Target, a Roadblock/LC7 domain-containing protein from an unclassified Mesorhizobium: MTISSSGGHAAGSTSSTEIDIKQRPELLELLGIRSIVHPDGDDATITLRTSNGPIGLSVSLSQIAAADIEIRNTAILMHYRQSMKKDAGVRAFDDLLRTAVSPAETDVYVDGDTGDRLFVLRFADDRLPLVVRQSPEKLAAILQDVADISRRTAN

Starting design, a 70-residue minibinder: SDEDEFSEEEKKQFAEFFEDFQDDLKESLKEAIDKARKDGKLTEKVLYNLLAIFFAVEYRMQSVYNSVMN

Computed backbone of the complex, before any changes:
């Protein structure tokens, strides 16, 4: 069947990328990551060092936030599957939790507009603080759940 | 991709694990609060520190649960 020729600048006699579009790219090994934040803070350039050279990605703040979640979830699931292979059962995440770094400092703030609590965990190893927002209602619900544990066991 | 999705059996197994984990986490929080109270050291600051740790763990695990289930 005829291969449509590109009108511009087809490289050489054949381009394997056009001919081979049904093939999926080979997996590359990730060797490192670097980032440069644009001065306005609206986007960043992520450079992935790979087994086949550097790859530059332009990302928005929302895109990098979603990627952070996915990468961390992947690491947790890798630990989970490793733990299930060991037949660890009762303490499946125990190895992951044992490697956790204790926060060097924790704080709580109240958002003046909503009343929400902002729980801040700071770590000694230069990672960004972890901030978790919780409504007063969810806070009260968790404390009630904890109190109910004693009632269920008290008969 | 579809090849990487969790099977229905894996989802069921993970859900059972997740429920057990949530229960264990709440029991750990209760034990920490009870110990601080028994030692006469349960202040508002100590309680909030325990809650900060609890919510950080719960937040992360809920995110993982959502990723497994959809």
């Amino acid at each position: 069947m005829t291969i449509s020729s590109s009108g511009g600048h087809a490289a050489g006699s054949t381009s394997s990328t056009e001919i081979d579009i049904k093939q999926r790219p080979e997996l590359l090994e990730l060797l490192g990551i670097r980032s440069i934040v644009h001065p306005d803070g609206d986007d960043a350039t992520i450079t992935l060092r790979t087994s086949n050279g550097p790859i530059g990605l332009s990302v928005s703040l929302s895109q990098i936030a979603a990627a952070d979640i996915e990468i961390r979830n992947t690491a947790i699931l890798m630990h989970y599957r490793q733990s299930m292979k060991k037949d660890a059962g009762v303490r499946a995440f125990d190895d992951l939790l044992r490697t956790a770094v204790s926060p060097a400092e924790t704080d709580v703030y109240v958002d003046g507009d909503t009343g929400d609590r902002l729980f801040v965990l700071r770590f000694a190893d230069d990672r960004l603080p972890l901030v978790v927002r919780q409504s007063p209602e969810k806070l009260a619900a968790i404390l009630q759940d904890v109190a109910d544990i004693s009632r269920r066991t008290a008969n | 991709s579809d090849e990487d999705e969790f099977s229905e059996e894996e989802k069921k197994q993970f859900a059972e694990f997740f429920e057990d984990f949530q229960d264990d986490l709440k029991e750990s929080l209760k034990e920490a609060i009870d110990k601080a109270r028994k030692d006469g050291k349960l202040t508002e600051k100590v309680l909030y520190n325990l809650l900060a740790i609890f919510f950080a763990v719960e937040y992360r695990m809920q995110s993982v649960y959502n990723s497994v289930m959809n």

The binder's two helices lie across a largely nonpolar site. Helix 1 meets target Y80, M84 and F93, then V146 and I149 further along. Helix 2 covers the strand residues T106, V108, F119 and L121, leans against L139 and I142, and ends beside R72, N73, I76 and L77. All structures and outcomes here are computed, and none has been measured.

## Mutant 1: S63->N

S63->N ranks about level with the starting design, which stays the current lead. On helix 2, serine donates or accepts a hydrogen bond with target N73, whereas the longer asparagine only grazes that residue. This bond appears to contribute little.

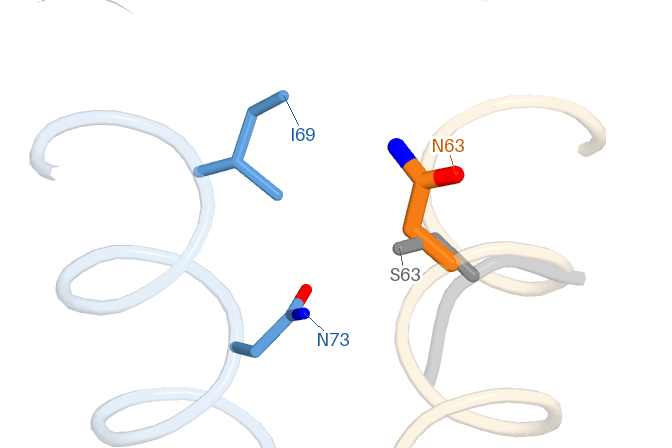
S63->N beside target I69 and N73, with the old side chain gray, the new one orange and target residues blue. In every panel, a dashed line is a polar contact in that particular model; the description keeps to bonds found in a majority of the models.

## Mutant 2: A56->G

With A56->G the design ranks far higher and becomes the current lead. The alanine, midway along helix 2, rests against target L121, while glycine just brushes V101, L130 and V132. Binder R60 also loses target I76, and binder M61 loses F93. These contacts do not explain the gain. Glycine usually costs helix stability, but removing the methyl group may let the helix settle better against the strands.

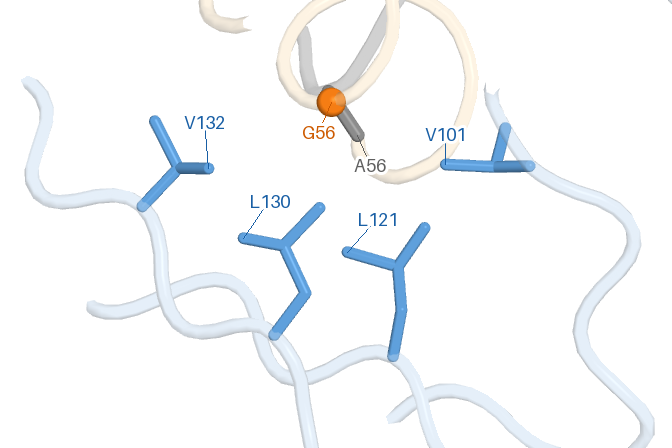
A56->G with target V101, L121, L130 and V132.

## Mutant 3: D4->E

D4->E leaves the ranking essentially unchanged and is not kept. The aspartate, in the binder's N-terminal loop, has no lasting partner on the target. Glutamate reaches target R24 to form a salt bridge, while binder A52 slips off L121. An exposed ion pair on a flexible tail is probably worth little.

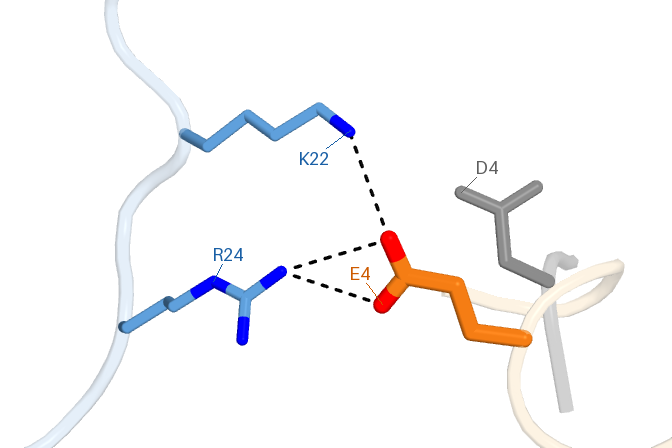
D4->E near target K22 and R24, with the old binder laid onto the new pose.

## Mutant 4: F14->Y

F14->Y is computed to be unfavorable, so the current lead stands. Phenylalanine on helix 1 touches both L77 and Y80 of the target, and tyrosine retains only Y80. The added hydroxyl may sit poorly beside a nonpolar patch, shifting the ring off the leucine.

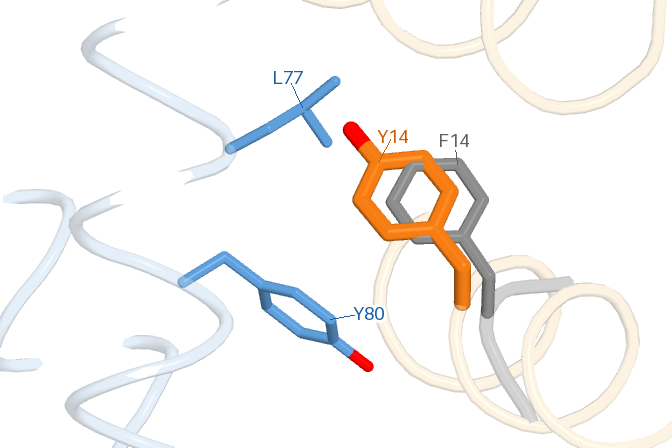
F14->Y with target L77 and Y80.

## Mutant 5: E58->W

The E58->W mutant ranks far lower and is dropped. Glutamate on helix 2 forms a salt bridge with target K138. Tryptophan gives that up without finding a consistent contact of its own, and binder A52 loses L121. The likely cost is a lost charge pair together with a bulky ring that has no pocket to enter.

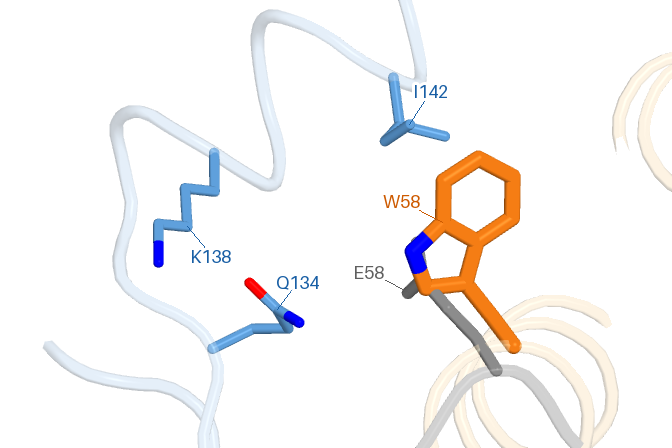
E58->W with target Q134, K138 and I142.

## Mutant 6: K30->A

K30->A is superior by the score and takes over as the current lead, alongside G56. Lysine on helix 1 lies across target V146, I149 and S150, and alanine keeps the two nonpolar partners. Binder D34 now hydrogen-bonds to S150, and binder F55 gains K138. A short side chain plausibly lets the two helices approach more closely here.

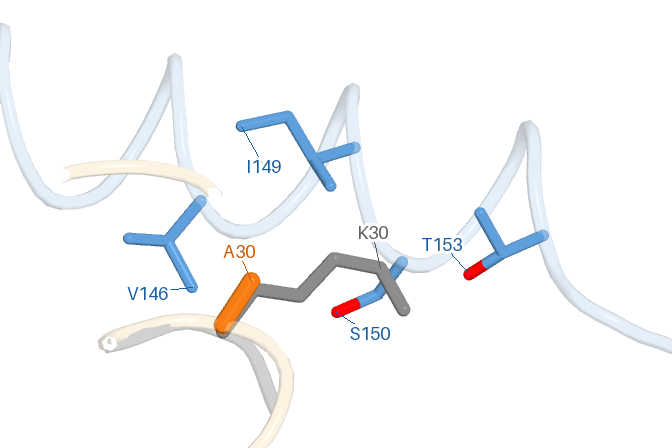
K30->A with target V146, I149, S150 and T153.

## Mutant 7: A52->I

By the model, A52->I is far less likely to bind, and alanine stays. This helix 2 position faces target T106 and F119, to which isoleucine adds L121. Its binder neighbors lose ground, however: L51 parts from F119, I53 from P103 and F55 from K138. The branched side chain seems to wedge the helix away from the strands.

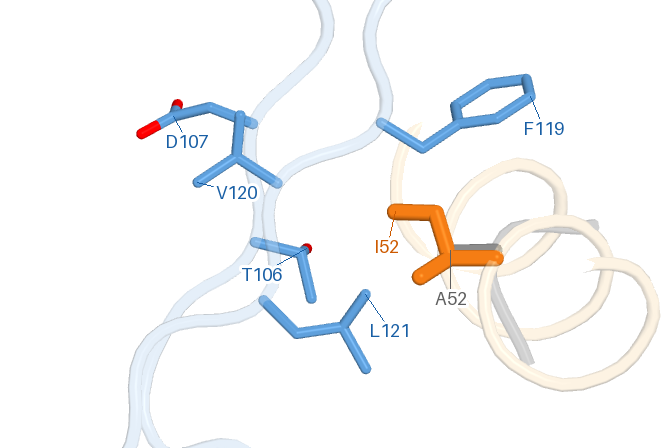
A52->I with target T106, D107, F119, V120 and L121.

## Mutant 8: I53->F

I53->F ranks much worse than the current lead and is discarded. Isoleucine on helix 2 meets the target loop at P103, and phenylalanine touches S102 as well. Binder R60 picks up F123, but binder F17 loses Y80 and F55 loses K138. Changes this distant suggest that making room for the ring shifts the whole binder.

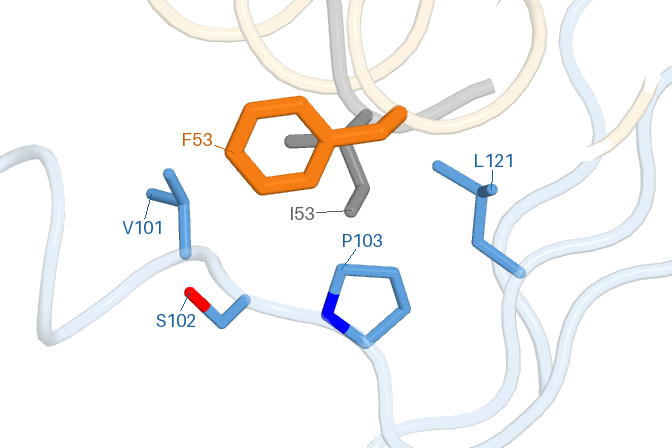
I53->F with target V101, S102, P103 and L121.

## Mutant 9: F6->E

The swap F6->E is computed to be roughly neutral and is not carried forward. Phenylalanine in the N-terminal loop lies against target L77 and R81, whereas glutamate holds on to neither, despite the arginine's opposite charge. The loop's contacts look dispensable.

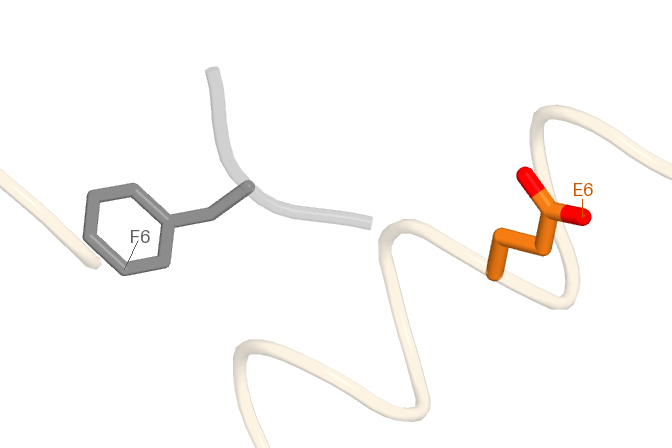
F6->E, with the old binder laid onto the new pose and no target residue close enough to be drawn.

## Mutant 10: L51->F

L51->F is far inferior by the score, so leucine remains. On helix 2 it fits among target F119, L139 and L143. Phenylalanine keeps these and adds I142, but binder I53 comes away from P103. The pocket is probably already full, so a larger, rigid ring displaces the helix.

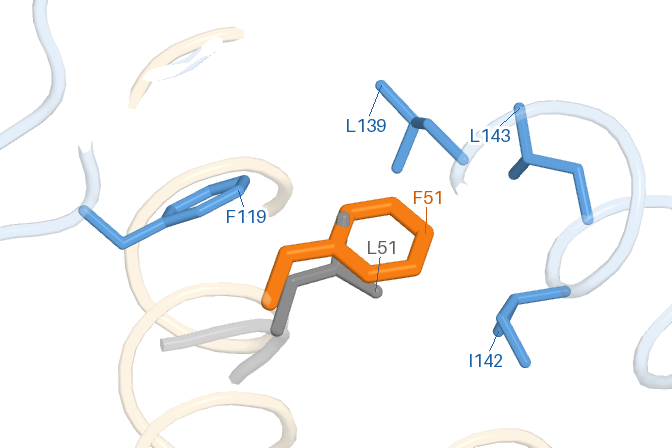
L51->F with target F119, L139, I142 and L143.

## Mutant 11: A30->L

With A30->L the design ranks far lower, and the current lead keeps alanine. Leucine adds target D145 to the existing contacts with V146 and I149, and the interface rearranges around it. Binder F17, I33 and R60 gain D94, V146 and V101, respectively, while binder E27, L29 and L51 lose I149, V146 and L143. Since alanine outranks both lysine and leucine, small size seems to matter more here than a larger nonpolar surface.

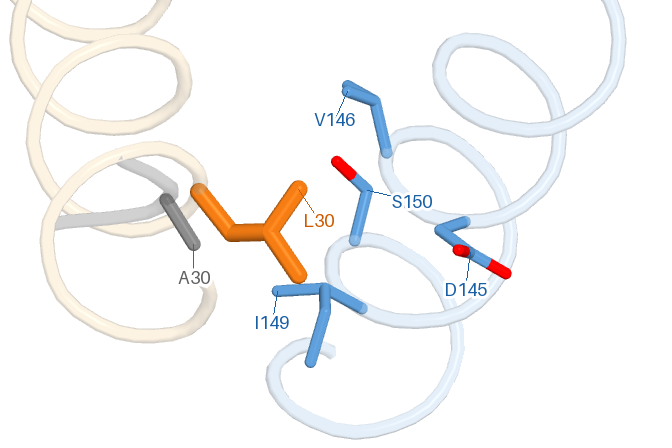
A30->L with target D145, V146, I149 and S150.

## Mutant 12: V57->K

V57->K ranks about the same as the current lead and does not replace it. Valine on helix 2 touches target L97, while lysine stretches along R98 and V101, bringing its positive charge near the arginine's. Contact from the lysine's hydrocarbon stem may offset that repulsion.

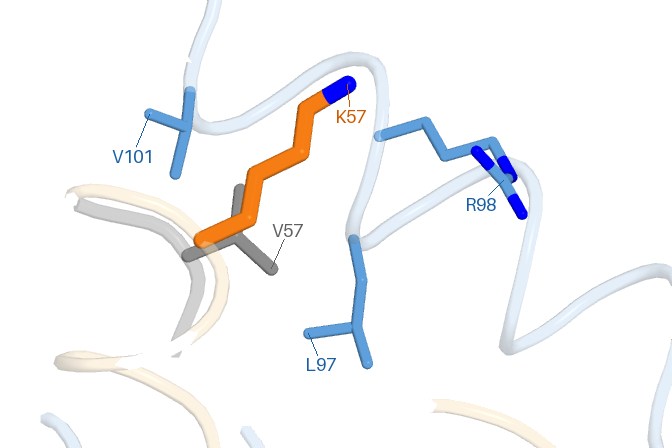
V57->K with target L97, R98 and V101.

## Mutant 13: F17->L

F17->L makes no clear difference to the ranking, and phenylalanine is retained. The ring on helix 1 meets target Y80, V90 and F93. Leucine keeps the first two and trades F93 for M84, while binder F14 takes up the contact with F93. This broad patch apparently accepts either nonpolar shape.

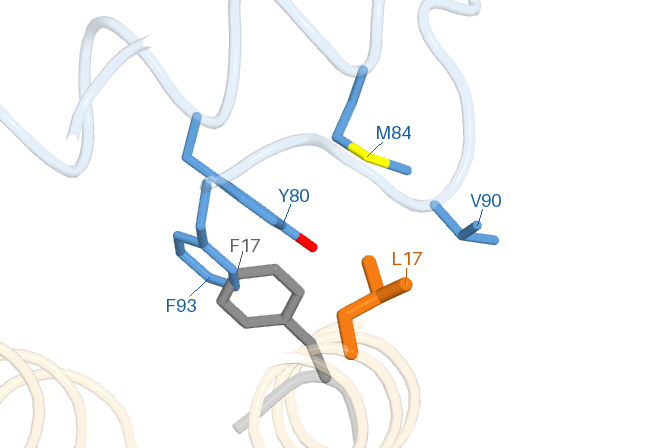
F17->L with target Y80, M84, V90 and F93.

## Mutant 14: F55->M

The model finds F55->M less likely to bind, and the swap is set aside. Phenylalanine on helix 2 sits among target F119, Q134, K138, L139 and I142. Methionine gains V132 but loses K138 and L139. Binder A30 and I53 also lose V146 and P103, and the salt bridge from binder E58 to K138 breaks. A flexible chain probably fills this pocket less well than a flat ring.

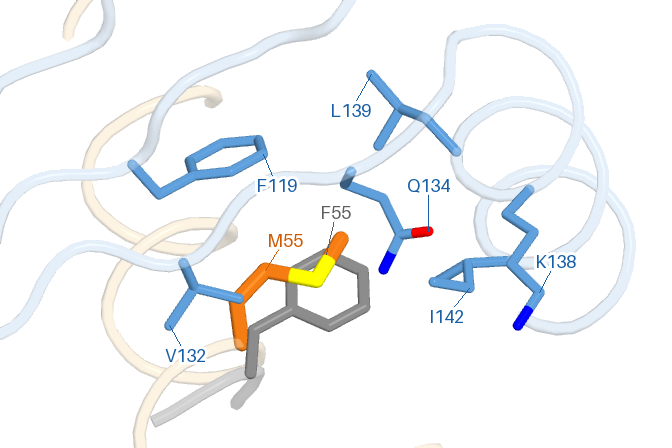
F55->M with target F119, V132, Q134, K138, L139 and I142.

## Mutant 15: R60->Y

R60->Y ranks higher and becomes the current lead, retaining A30 and G56. Arginine on helix 2 touches target L130 and R72, placing two positive charges close together. Tyrosine keeps both partners and adds I76 and V101. On helix 1, binder F17 gains M84, and F21 and D24 both reach V90. Charge relief and better nonpolar packing may both help, though this swap cannot separate them.

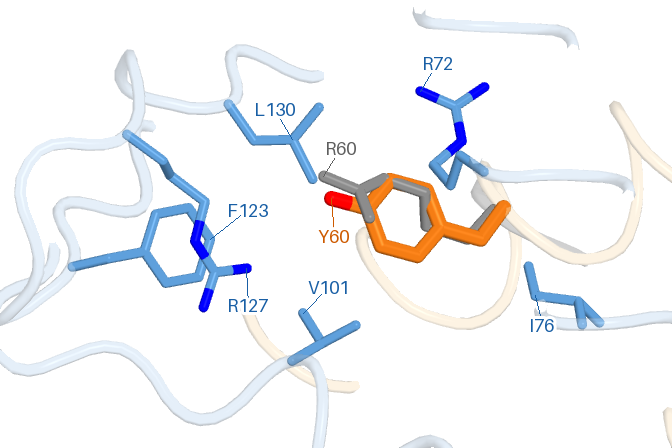
R60->Y with target R72, I76, V101, F123, R127 and L130.

## Mutant 16: F55->Q

F55->Q is computed to be strongly unfavorable, leaving the current lead in place. Glutamine keeps target F119, V132 and Q134, and hydrogen-bonds to the last, but loses the ring's contacts with L139 and I142. Binder F17 also loses M84 and V90, and F21 loses V90. One hydrogen bond seems poor compensation for a polar amide in a mostly nonpolar pocket. As with methionine, the contact with L139 disappears.

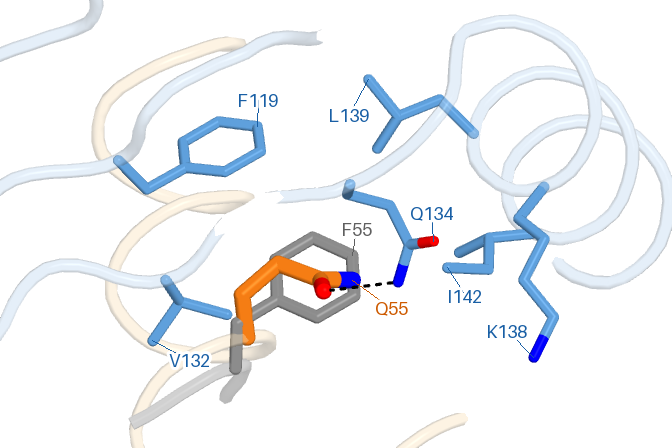
F55->Q with target F119, V132, Q134, K138, L139 and I142.

## The final design

The best design is mutant 15, which combines K30->A, A56->G and R60->Y. It ranks far higher than the start, and its interface is predicted with confidence.

Final sequence: SDEDEFSEEEKKQFAEFFEDFQDDLKESLAEAIDKARKDGKLTEKVLYNLLAIFFGVEYYMQSVYNSVMN

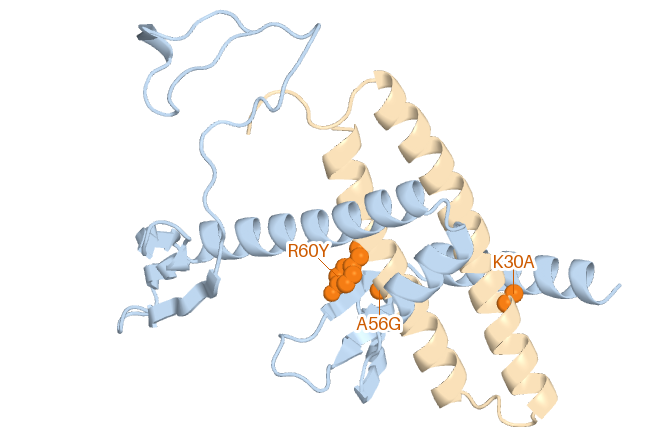
The whole final complex, with the target pale blue, the binder pale orange and the side chains that differ from the start as orange spheres.

## What the target wants

The predictions favor a closely fitted helix 2. Its nonpolar core is leucine at binder position 51, against target F119, L139 and L143, and phenylalanine at 55, against F119, V132, L139 and I142. Around these they prefer alanine at 52 and glycine at 56 facing the strands, and isoleucine at 53 beside P103. Glutamate at 58 pairs with target K138, and tyrosine at 60 suits the patch formed by R72, I76, V101 and L130.

On helix 1, the predictions favor alanine at 30 against target V146 and I149, and phenylalanine over tyrosine at 14 beside Y80. Position 17 accepts phenylalanine or leucine. Binder positions 4, 6, 57 and 63 tolerate the single swap tried at each.

The changes to avoid, by the model, are extra bulk at 30, 51, 52 or 53, a flexible or polar replacement for the ring at 55, tryptophan in place of the acid at 58, and arginine at 60 beside target R72. On this surface, a larger side chain often gains a neighbor while costing contacts elsewhere.